# Reading an antibody interface with a thioredoxin domain

The target was a thioredoxin domain-containing protein from Bacteria candidate phyla, possibly a single domain of it.

Target sequence: MKIIKIGAKWCPGCIVMKPRWKEIEEKDTALKTVYYDFDENKKEIQEYVKKGSNLPVFIFIGEDGKELERLQGEVTAEILLGLIKKYKNK

The binder was an antibody Fv, starting from these sequences: VH: EVQLVESGGGLVQPGGSLRLSCAASGFTSTIYWIHWVRQSPGKGLEWVARILNYGDYKRYADSVKGRFTISADTSKNTAYLQMNSLRAEDTAIYYCSRQGSWFNFASAYWGQGTLVTVSS VL: DIQMTQSPILLSASVGDRVTITCRASQDTYMPVAWYQQRTNGSPRLLIYSDNNLQSGVPSRFSGSRSGTDFTLTISSLQPEDIADYYCQQGTERGTTFGAGTKVEIK

In silico complex, binder last:
Amino acid sequence: MKIIKIGAKWCPGCIVMKPRWKEIEEKDTALKTVYYDFDENKKEIQEYVKKGSNLPVFIFIGEDGKELERLQGEVTAEILLGLIKKYKNK
Amino acid sequence: EVQLVESGGGLVQPGGSLRLSCAASGFTSTIYWIHWVRQSPGKGLEWVARILNYGDYKRYADSVKGRFTISADTSKNTAYLQMNSLRAEDTAIYYCSRQGSWFNFASAYWGQGTLVTVSS
Amino acid sequence: DIQMTQSPILLSASVGDRVTITCRASQDTYMPVAWYQQRTNGSPRLLIYSDNNLQSGVPSRFSGSRSGTDFTLTISSLQPEDIADYYCQQGTERGTTFGAGTKVEIK
């Protein structure tokens, strides 16, 4: 399982979520995460982001490359940890 | 209860200056955009400026660049619009506005507005 | 920057009619559109955010949609209290643009 994180430097919710992800990733060093910037990574944005989406976007991708789940906006660490546990071996 | 209150409007001659204030209360978010939006008599809404209260992010409409300066004092929960070199076309009701809990540049909260009149 | 061309400028309809207001963006972007209502002597009120999300407290007769660069606000059954001016808005990191507005009246 891999998690794609999409944000922007000007996005209030993205700024709020940054320390939440930092804490999660420091406690789970085996977790695979990738960050794309909405303004700087246009190819990846076209691939993963729907027009009109609210930032930030978090996408859980299975080992088969299929999307398992997608979140938008500010999300509690409890919700993120629950989904990480749910999809750990998928 | 959340509230935005504008103040500082009034009558000023062309070339003059005014400083508008937007006082916020009742908000729990610590990182947000504050916008100034104006409306000339009988006209539509025109975005003027916005500021993020985090980092160094300010944006201005082309019509006000170099004349208007937006700022914020987070300790007072107040944003300001310094308006210099005022022109007749700057005559408008000036609203401050703020986003909701979701992201994007839309505004869920609006003040009642303050009238600025630029006339000889 | 992005320009929003809003139409019609004036919309006159009967109570109960389905009415539609359109904004066309000058560029195809990923940024969402919002819709606002403004009654005479009132401040703007958010109706729709993120293209099609209904703001809390807004009647369900209001809806929004996106098709390419065309954005629509629909009132499924016009009510007397819907007499107002309506504006679309799109923002990007560089700035924000409102449509010119649509005046809605009951004939």
């Amino acid at each position: 399982m891999k998690i794609i994180k999409i944000g922007a430097k000007w996005c209030p919710g993205c700024i709020v979520m940054k320390p939440r992800w930092k804490e999660i990733e420091e406690k789970d060093t085996a977790l695979k995460t990738v960050y794309y910037d909405f303004d700087e990574n246009k190819k990846e944005i076209q691939e993963y982001v729907k027009k009109g989406s609210n930032l930030p976007v978090f996408i859980f991708i299975g080992e088969d490359g299929k999307e398992l789940e997608r979140l938008q906006g500010e999300v509690t660490a409890e919700i993120l940890l629950g989904l990480i546990k749910k999809y750990k071996n998928k | 209860e959340v509230q935005l209150v504008e103040s500082g409007g009034g009558l000023v001659q062309p070339g003059g200056s005014l400083r508008l204030s937007c006082a916020a209360s009742g908000f729990t978010s610590t990182i947000y955009w504050i916008h100034w939006v104006r409306q000339s008599p009988g006209k539509g809404l025109e975005w003027v400026a916005r500021i993020l209260n985090y980092g160094d992010y300010k944006r201005y409409a082309d019509s006000v660049k170099g004349r208007f300066t937006i700022s914020a004092d987070t300790s007072k929960n107040t944003a300001y619009l310094q308006m210099n070199s005022l022109r007749a076309e700057d005559t408008a009701i000036y609203y401050c506005s703020r986003q909701g809990s979701w992201f994007n540049f839309a505004s869920a909260y609006w003040g009642q507005g303050t009238l600025v009149t630029v006339s000889s | 920057d992005i320009q929003m061309t809003q139409s019609p400028i004036l919309l006159s309809a009967s109570v109960g009619d389905r009415v539609t207001i359109t904004c066309r963006a000058s560029q195809d972007t990923y940024m969402p559109v919002a819709w606002y209502q403004q009654r005479t002597n009132g401040s703007p009120r958010l109706l729709i955010y993120s293209d099609n999300n209904l703001q809390s407290g807004v009647p369900s007769r209001f809806s929004g949609s996106r098709s390419g660069t065309d954005f629509t606000l629909t009132i499924s059954s016009l009510q007397p209290e819907d007499i107002a001016d309506y504006y679309c808005q799109q923002g990007t990191e560089r700035g924000t643009t409102f449509g010119a507005g649509t005046k809605v009246e009951i004939k």

The site covered the target's W10-C11-P12-G13 segment, flanked by K9, I15 and V16, along with F38, D39, the stretch from I45 to L55, and E74. Target residues carry no prefix, while H: and L: mark the binder's heavy and light chains, each numbered sequentially. None of these antibodies was made or assayed, so all structures and binding effects are computed predictions.

## 1. H:F103S

In CDR-H3 of the starting design, H:F103 lay against W10, C11 and L55. Replacing it with serine was predicted to improve binding, and this variant became the current lead.

H:S103 hydrogen-bonded to the backbone of G13 and L55, and H:I31 gained contact with V16. A small hydroxyl probably suited these exposed backbone groups better than a bulky ring that could not pair with them.

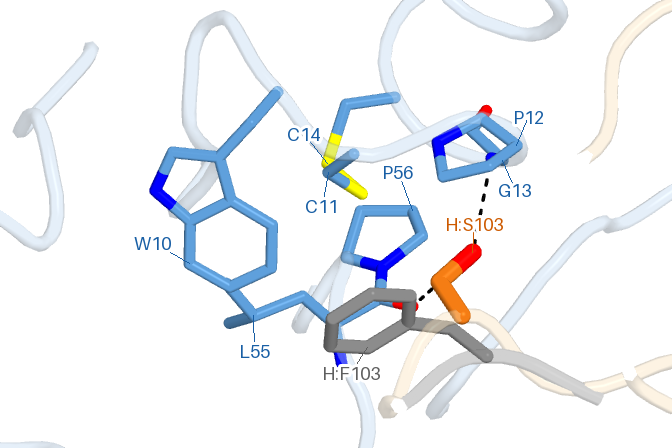
H:F103S near W10, C11, G13 and L55, with the old side chain gray, the new one orange and target residues blue. Throughout, dashed lines are the polar contacts of just the one model drawn; the description keeps to bonds found in a majority of the models.

## 2. H:W102R

The neighboring H:W102 only grazed N54. With arginine there, the variant scored below the current lead and was dropped.

H:R102 hydrogen-bonded to N54 through its backbone, and H:N104 picked up W10 and L55. These gains did not explain the decline, although the new charge had found no acidic partner in this pose.

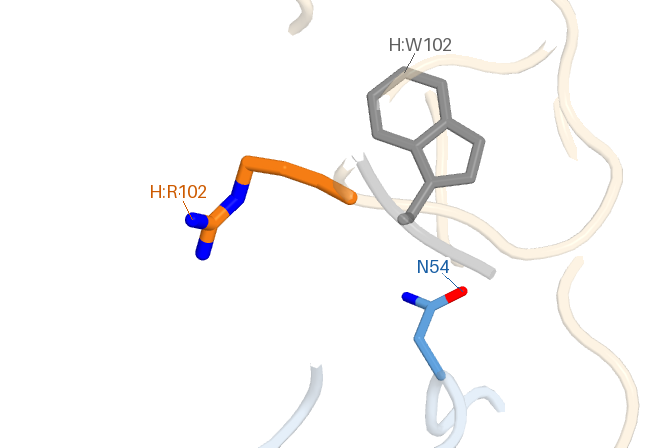
H:W102R beside N54.

## 3. L:Y30R

L:Y30, in CDR-L1, rested on F38, Q46, V49, K50 and K51, and formed a backbone-to-backbone hydrogen bond with G52. The arginine variant was far less likely to bind, by the model, and was discarded.

It could not be placed reliably on the target, so its contacts were unknown. A positive charge was plausibly a poor match for a hydrophobic patch bordered by lysines.

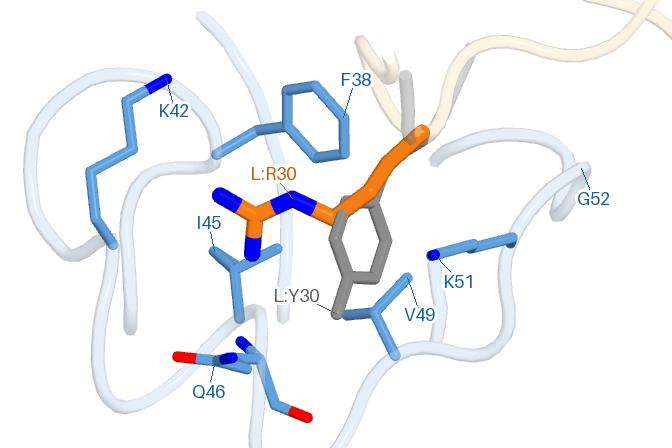
L:Y30R laid onto the earlier design's pose, near F38, Q46, V49, K51 and G52.

## 4. H:W33T/L:M31L/L:G91Q/L:E93K

H:W33, in CDR-H1, contacted W10 and P12 and hydrogen-bonded to the W10 backbone. L:M31, in CDR-L1, touched W10 and F38. In CDR-L3, L:E93 touched W10 and L:G91 had no lasting contact. The combination was expected to be a stronger binder, and all four substitutions entered the current lead.

H:T33 only brushed W10 and P12, but L:Q91 and H:R50 now met W10. L:L31 added L55 to its contacts, and L:K93 added D39, a suitable neighbor for a positive charge. H:S101 reached P12 and hydrogen-bonded to E74. Removing the large tryptophan may have let other residues close around W10, though no single substitution could be credited.

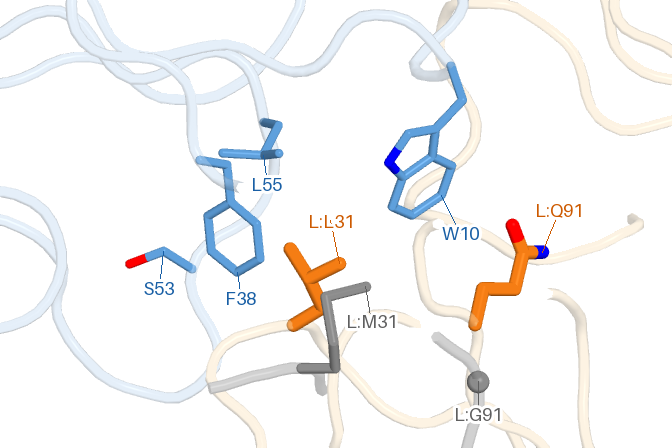
L:M31L and L:G91Q with W10, F38, S53 and L55.

## 5. H:L52K/H:Y54K/L:Q91K

In CDR-H2, H:L52 covered W10 and P12 while H:Y54 touched I15; L:Q91 also lay on W10. Changing all three to lysine was predicted to impair binding severely, and the current lead stood.

No dependable pose emerged. Pressing three charges against largely nonpolar surfaces would probably have cost them their water with little in return, but their separate effects were unresolved.

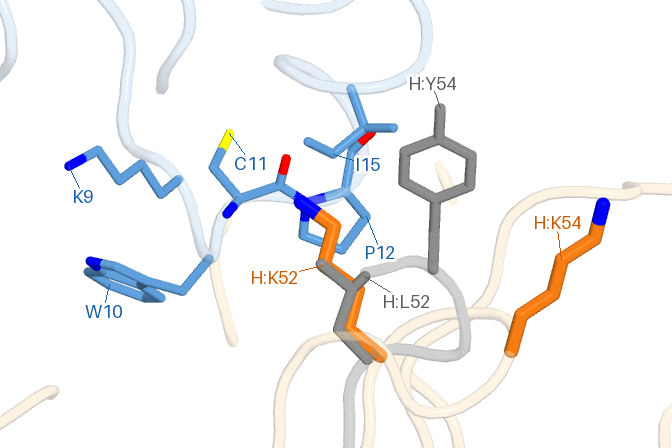
H:L52K and H:Y54K laid onto the earlier design's pose, near K9, W10, P12 and I15.

## 6. H:Y54V/H:N104D/L:P32G/L:K93S

H:Y54 contacted I15, and H:N104 in CDR-H3 hydrogen-bonded to N54. L:P32 in CDR-L1 sat against G52 and S53, while L:K93 touched W10 and D39. This variant scored far below the current lead and was set aside.

H:D104 bonded to N54 through its backbone, but brought a negative charge close to E74. H:V54 and L:G32 made only faint contacts, and L:S93 kept W10 but lost D39. Charge repulsion and a looser CDR-L1 were both plausible causes.

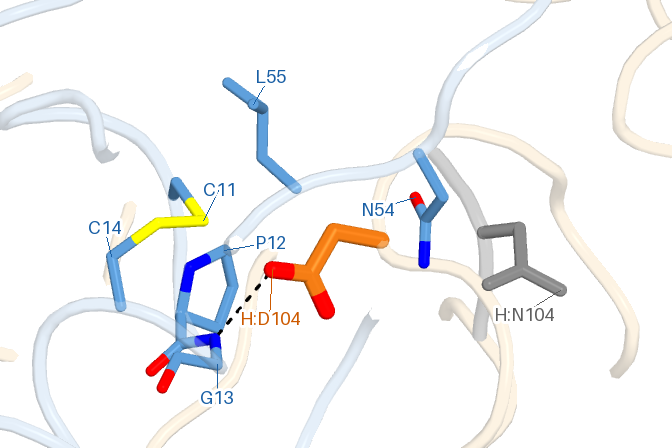
H:N104D near P12, G13, N54 and L55.

## 7. H:L52F/H:S101D/H:F105W

H:L52 lay on W10 and P12. Within CDR-H3, H:S101 touched P12 and hydrogen-bonded to E74, and H:F105 contacted W10, C11, N54 and L55. The variant was expected to be a much weaker binder, so none of these substitutions was kept.

H:F52 shifted from W10 toward I15, H:D101 had no stable contact, and H:W105 lost N54. Although H:Y57 reached I15 and L:S50 bonded to N54, H:I31 lost P12, I15 and V16. The larger rings may have displaced the heavy chain, and aspartate was an unlikely partner for the acidic E74.

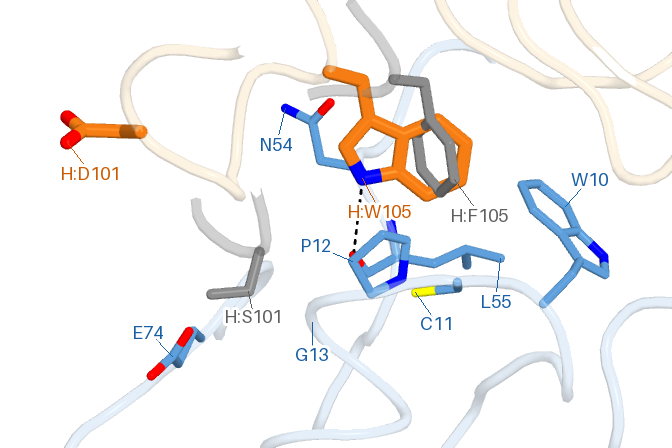
H:F105W and H:S101D with W10, P12, N54, L55 and E74.

## 8. H:F105M

Here H:F105, with its contacts to W10, C11, N54 and L55, was changed alone. Methionine left predicted binding about the same, and the current lead kept phenylalanine.

H:M105 held only W10 and L55. Hydrogen bonds appeared from H:W102 to E74 and from L:S50 to N54, while H:R50 lost W10 and L:D28 lost its packing on K51. A flexible hydrophobic side chain apparently did the ring's main job.

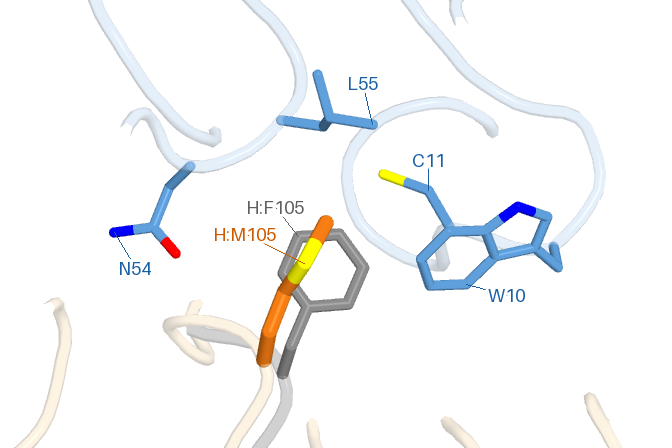
H:F105M with W10, C11, N54 and L55.

## 9. L:Y30F

In the current lead, L:Y30 touched F38, I45, Q46, V49 and K51, with backbone hydrogen bonds to G52 and S53. The phenylalanine variant was about as likely to bind, by the model, and was not adopted.

L:F30 lost I45 and the S53 bond but retained the rest, while L:D28 no longer leaned on K51. The tyrosine hydroxyl therefore seemed dispensable.

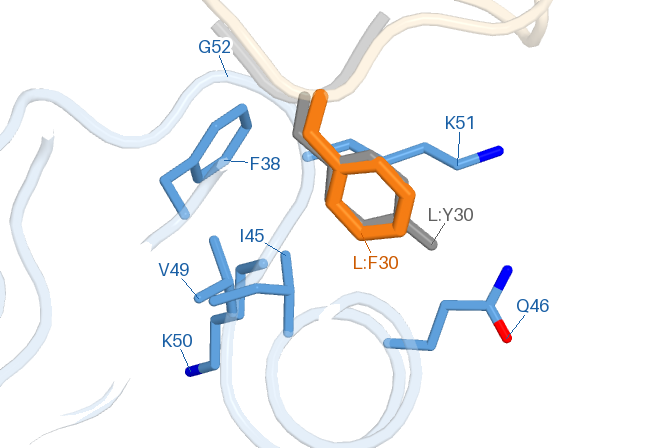
L:Y30F near F38, I45, Q46, V49, K51 and G52.

## 10. L:P32N

L:P32 rested against G52 and S53. Asparagine was predicted to impair binding, so proline stayed.

L:N32 touched S53 and bonded to its backbone through both main chain and side chain. However, its G52 contact disappeared, as did the packing of H:R50 on W10 and L:D28 on K51. Proline restricts backbone motion, and its shaping of CDR-L1 may have been worth more than the added hydrogen bonds.

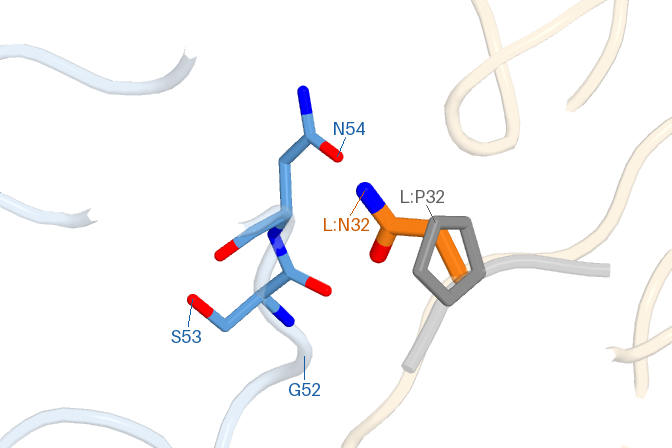
L:P32N beside G52, S53 and N54.

## 11. H:Y57F

H:Y57, in CDR-H2, contacted K9. With phenylalanine, the variant scored about level with the current lead, which remained unchanged.

H:F57 touched W10 instead of K9. Either contact appeared adequate, suggesting little need for the hydroxyl.

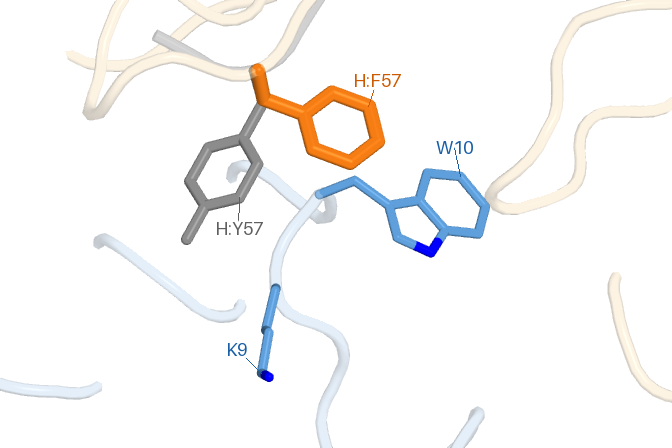
H:Y57F with K9 and W10.

## 12. H:N104L/L:T92M/L:K93F

H:N104 touched and hydrogen-bonded to N54. In CDR-L3, L:T92 skimmed W10, and L:K93 contacted W10 and D39. This variant was expected to be a weaker binder and was not carried forward.

H:L104 still touched N54 but lost the hydrogen bond. L:M92 remained marginal, and L:F93 met W10 and D39 without a charge to complement the latter. Trading polar partners for nonpolar bulk probably hurt, though the positions were not tested separately.

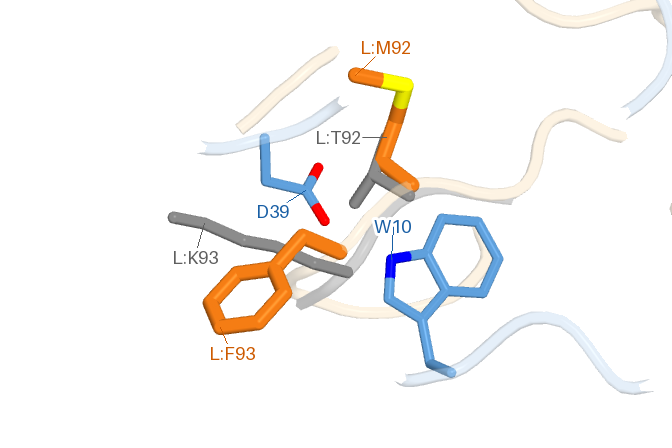
L:K93F and L:T92M with W10 and D39.

## 13. L:Y30M

L:Y30 still contacted F38, I45, Q46, V49 and K51, and bonded through its backbone to G52 and S53. Methionine made no clear difference to predicted binding, and tyrosine was retained.

L:M30 kept F38, V49, K51 and the G52 bond, while L:D28 lost its packing on K51. Alongside the phenylalanine and arginine results, this suggested that the position needed an uncharged, hydrophobic side chain, but not necessarily a ring.

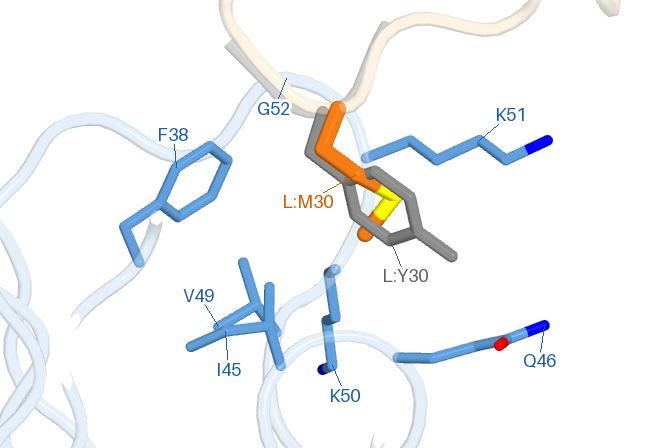
L:Y30M near F38, Q46, V49, K51 and G52.

## 14. H:Y54V/H:D56N/H:W102R

H:Y54 touched I15, H:D56 in CDR-H2 had no persistent contact, and H:W102 by now lay against E74. The variant was more likely to bind, by the model, and became the current lead with all three substitutions.

H:V54 kept I15, H:N56 remained out of contact, and H:R102 formed a salt bridge with E74. That pairing was the most evident explanation, although it was not isolated. In variant 2, the same arginine had lacked this partner and lowered predicted binding, so its value seemed to depend on its surroundings. Likewise, the return of H:Y54V suggested that valine alone had not caused the decline in variant 6.

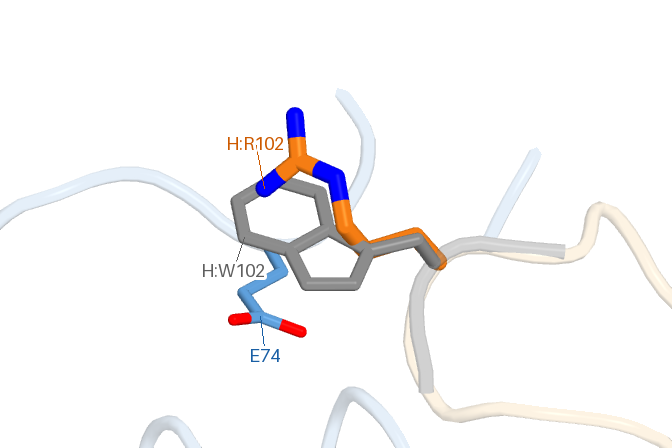
H:W102R beside E74.

## 15. H:L52I/L:D28S/L:Y30W/L:P32A

H:L52 contacted W10 and P12. In CDR-L1, L:D28 formed a salt bridge with K51, L:Y30 touched F38, V49 and K51 and bonded to the G52 backbone, and L:P32 met G52, S53 and N54. The variant scored far below the current lead and was rejected.

L:S28 lost K51, and H:I52 moved from W10 toward I15. L:W30 preserved tyrosine's contacts, and both it and L:A32 made backbone bonds to S53, but the proline's packing vanished. H:T33 gained P12 and H:Y57 gained I15, whereas H:I31 lost both. H:R50 exchanged packing on W10 for a bond to its backbone. The lost salt bridge, missing proline and shifted heavy chain could each have contributed.

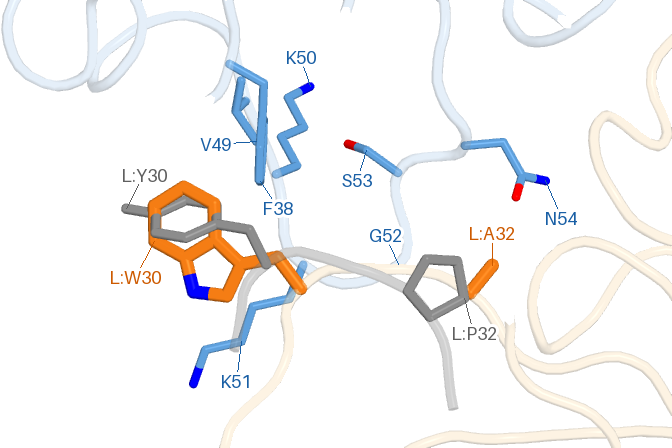
L:Y30W and L:P32A near F38, V49, K51, G52, S53 and N54.

## What the predictions favored

The best design was variant 14, carrying H:W33T/H:Y54V/H:D56N/H:W102R/H:F103S/L:M31L/L:G91Q/L:E93K. It was predicted to bind far better than the starting antibody, with a confidently modelled interface.

Final sequences: VH: EVQLVESGGGLVQPGGSLRLSCAASGFTSTIYTIHWVRQSPGKGLEWVARILNVGNYKRYADSVKGRFTISADTSKNTAYLQMNSLRAEDTAIYYCSRQGSRSNFASAYWGQGTLVTVSS VL: DIQMTQSPILLSASVGDRVTITCRASQDTYLPVAWYQQRTNGSPRLLIYSDNNLQSGVPSRFSGSRSGTDFTLTISSLQPEDIADYYCQQQTKRGTTFGAGTKVEIK

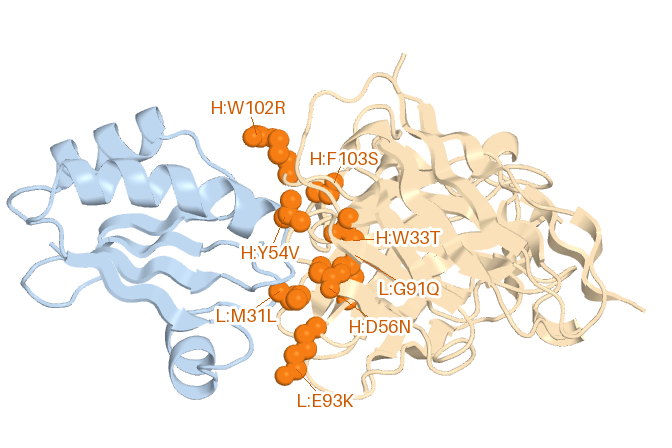
The final complex, with the target pale blue, the binder pale orange and side chains differing from the start as orange spheres.

W10 was the center of the interface, surrounded by H:R50, H:L52, H:F105, L:L31, L:Q91 and L:K93. The predictions favored hydrophobic cover here and on the neighboring P12, I15 and V16, where H:I31, H:L52 and H:V54 shared the work. Methionine could replace H:F105, whereas every variant altering H:L52 fared much worse, always alongside other substitutions. At H:103, serine was preferred to phenylalanine, although its early hydrogen bonds were not evident in the final interface.

The F38/V49 patch accepted tyrosine, phenylalanine or methionine at L:30, with a backbone bond to G52, and proline was favored at L:32. Around these hydrophobic contacts, the best design supplied matched polar partners: H:S101 and H:R102 for E74, H:N104 for N54, L:D28 for K51, and L:K93 beside D39.

The predictions argued against arginine at L:30 and, less directly, against lysines on the nonpolar patches, acidic residues near E74, and giving up the proline or established polar pairs for extra bulk or backbone bonds.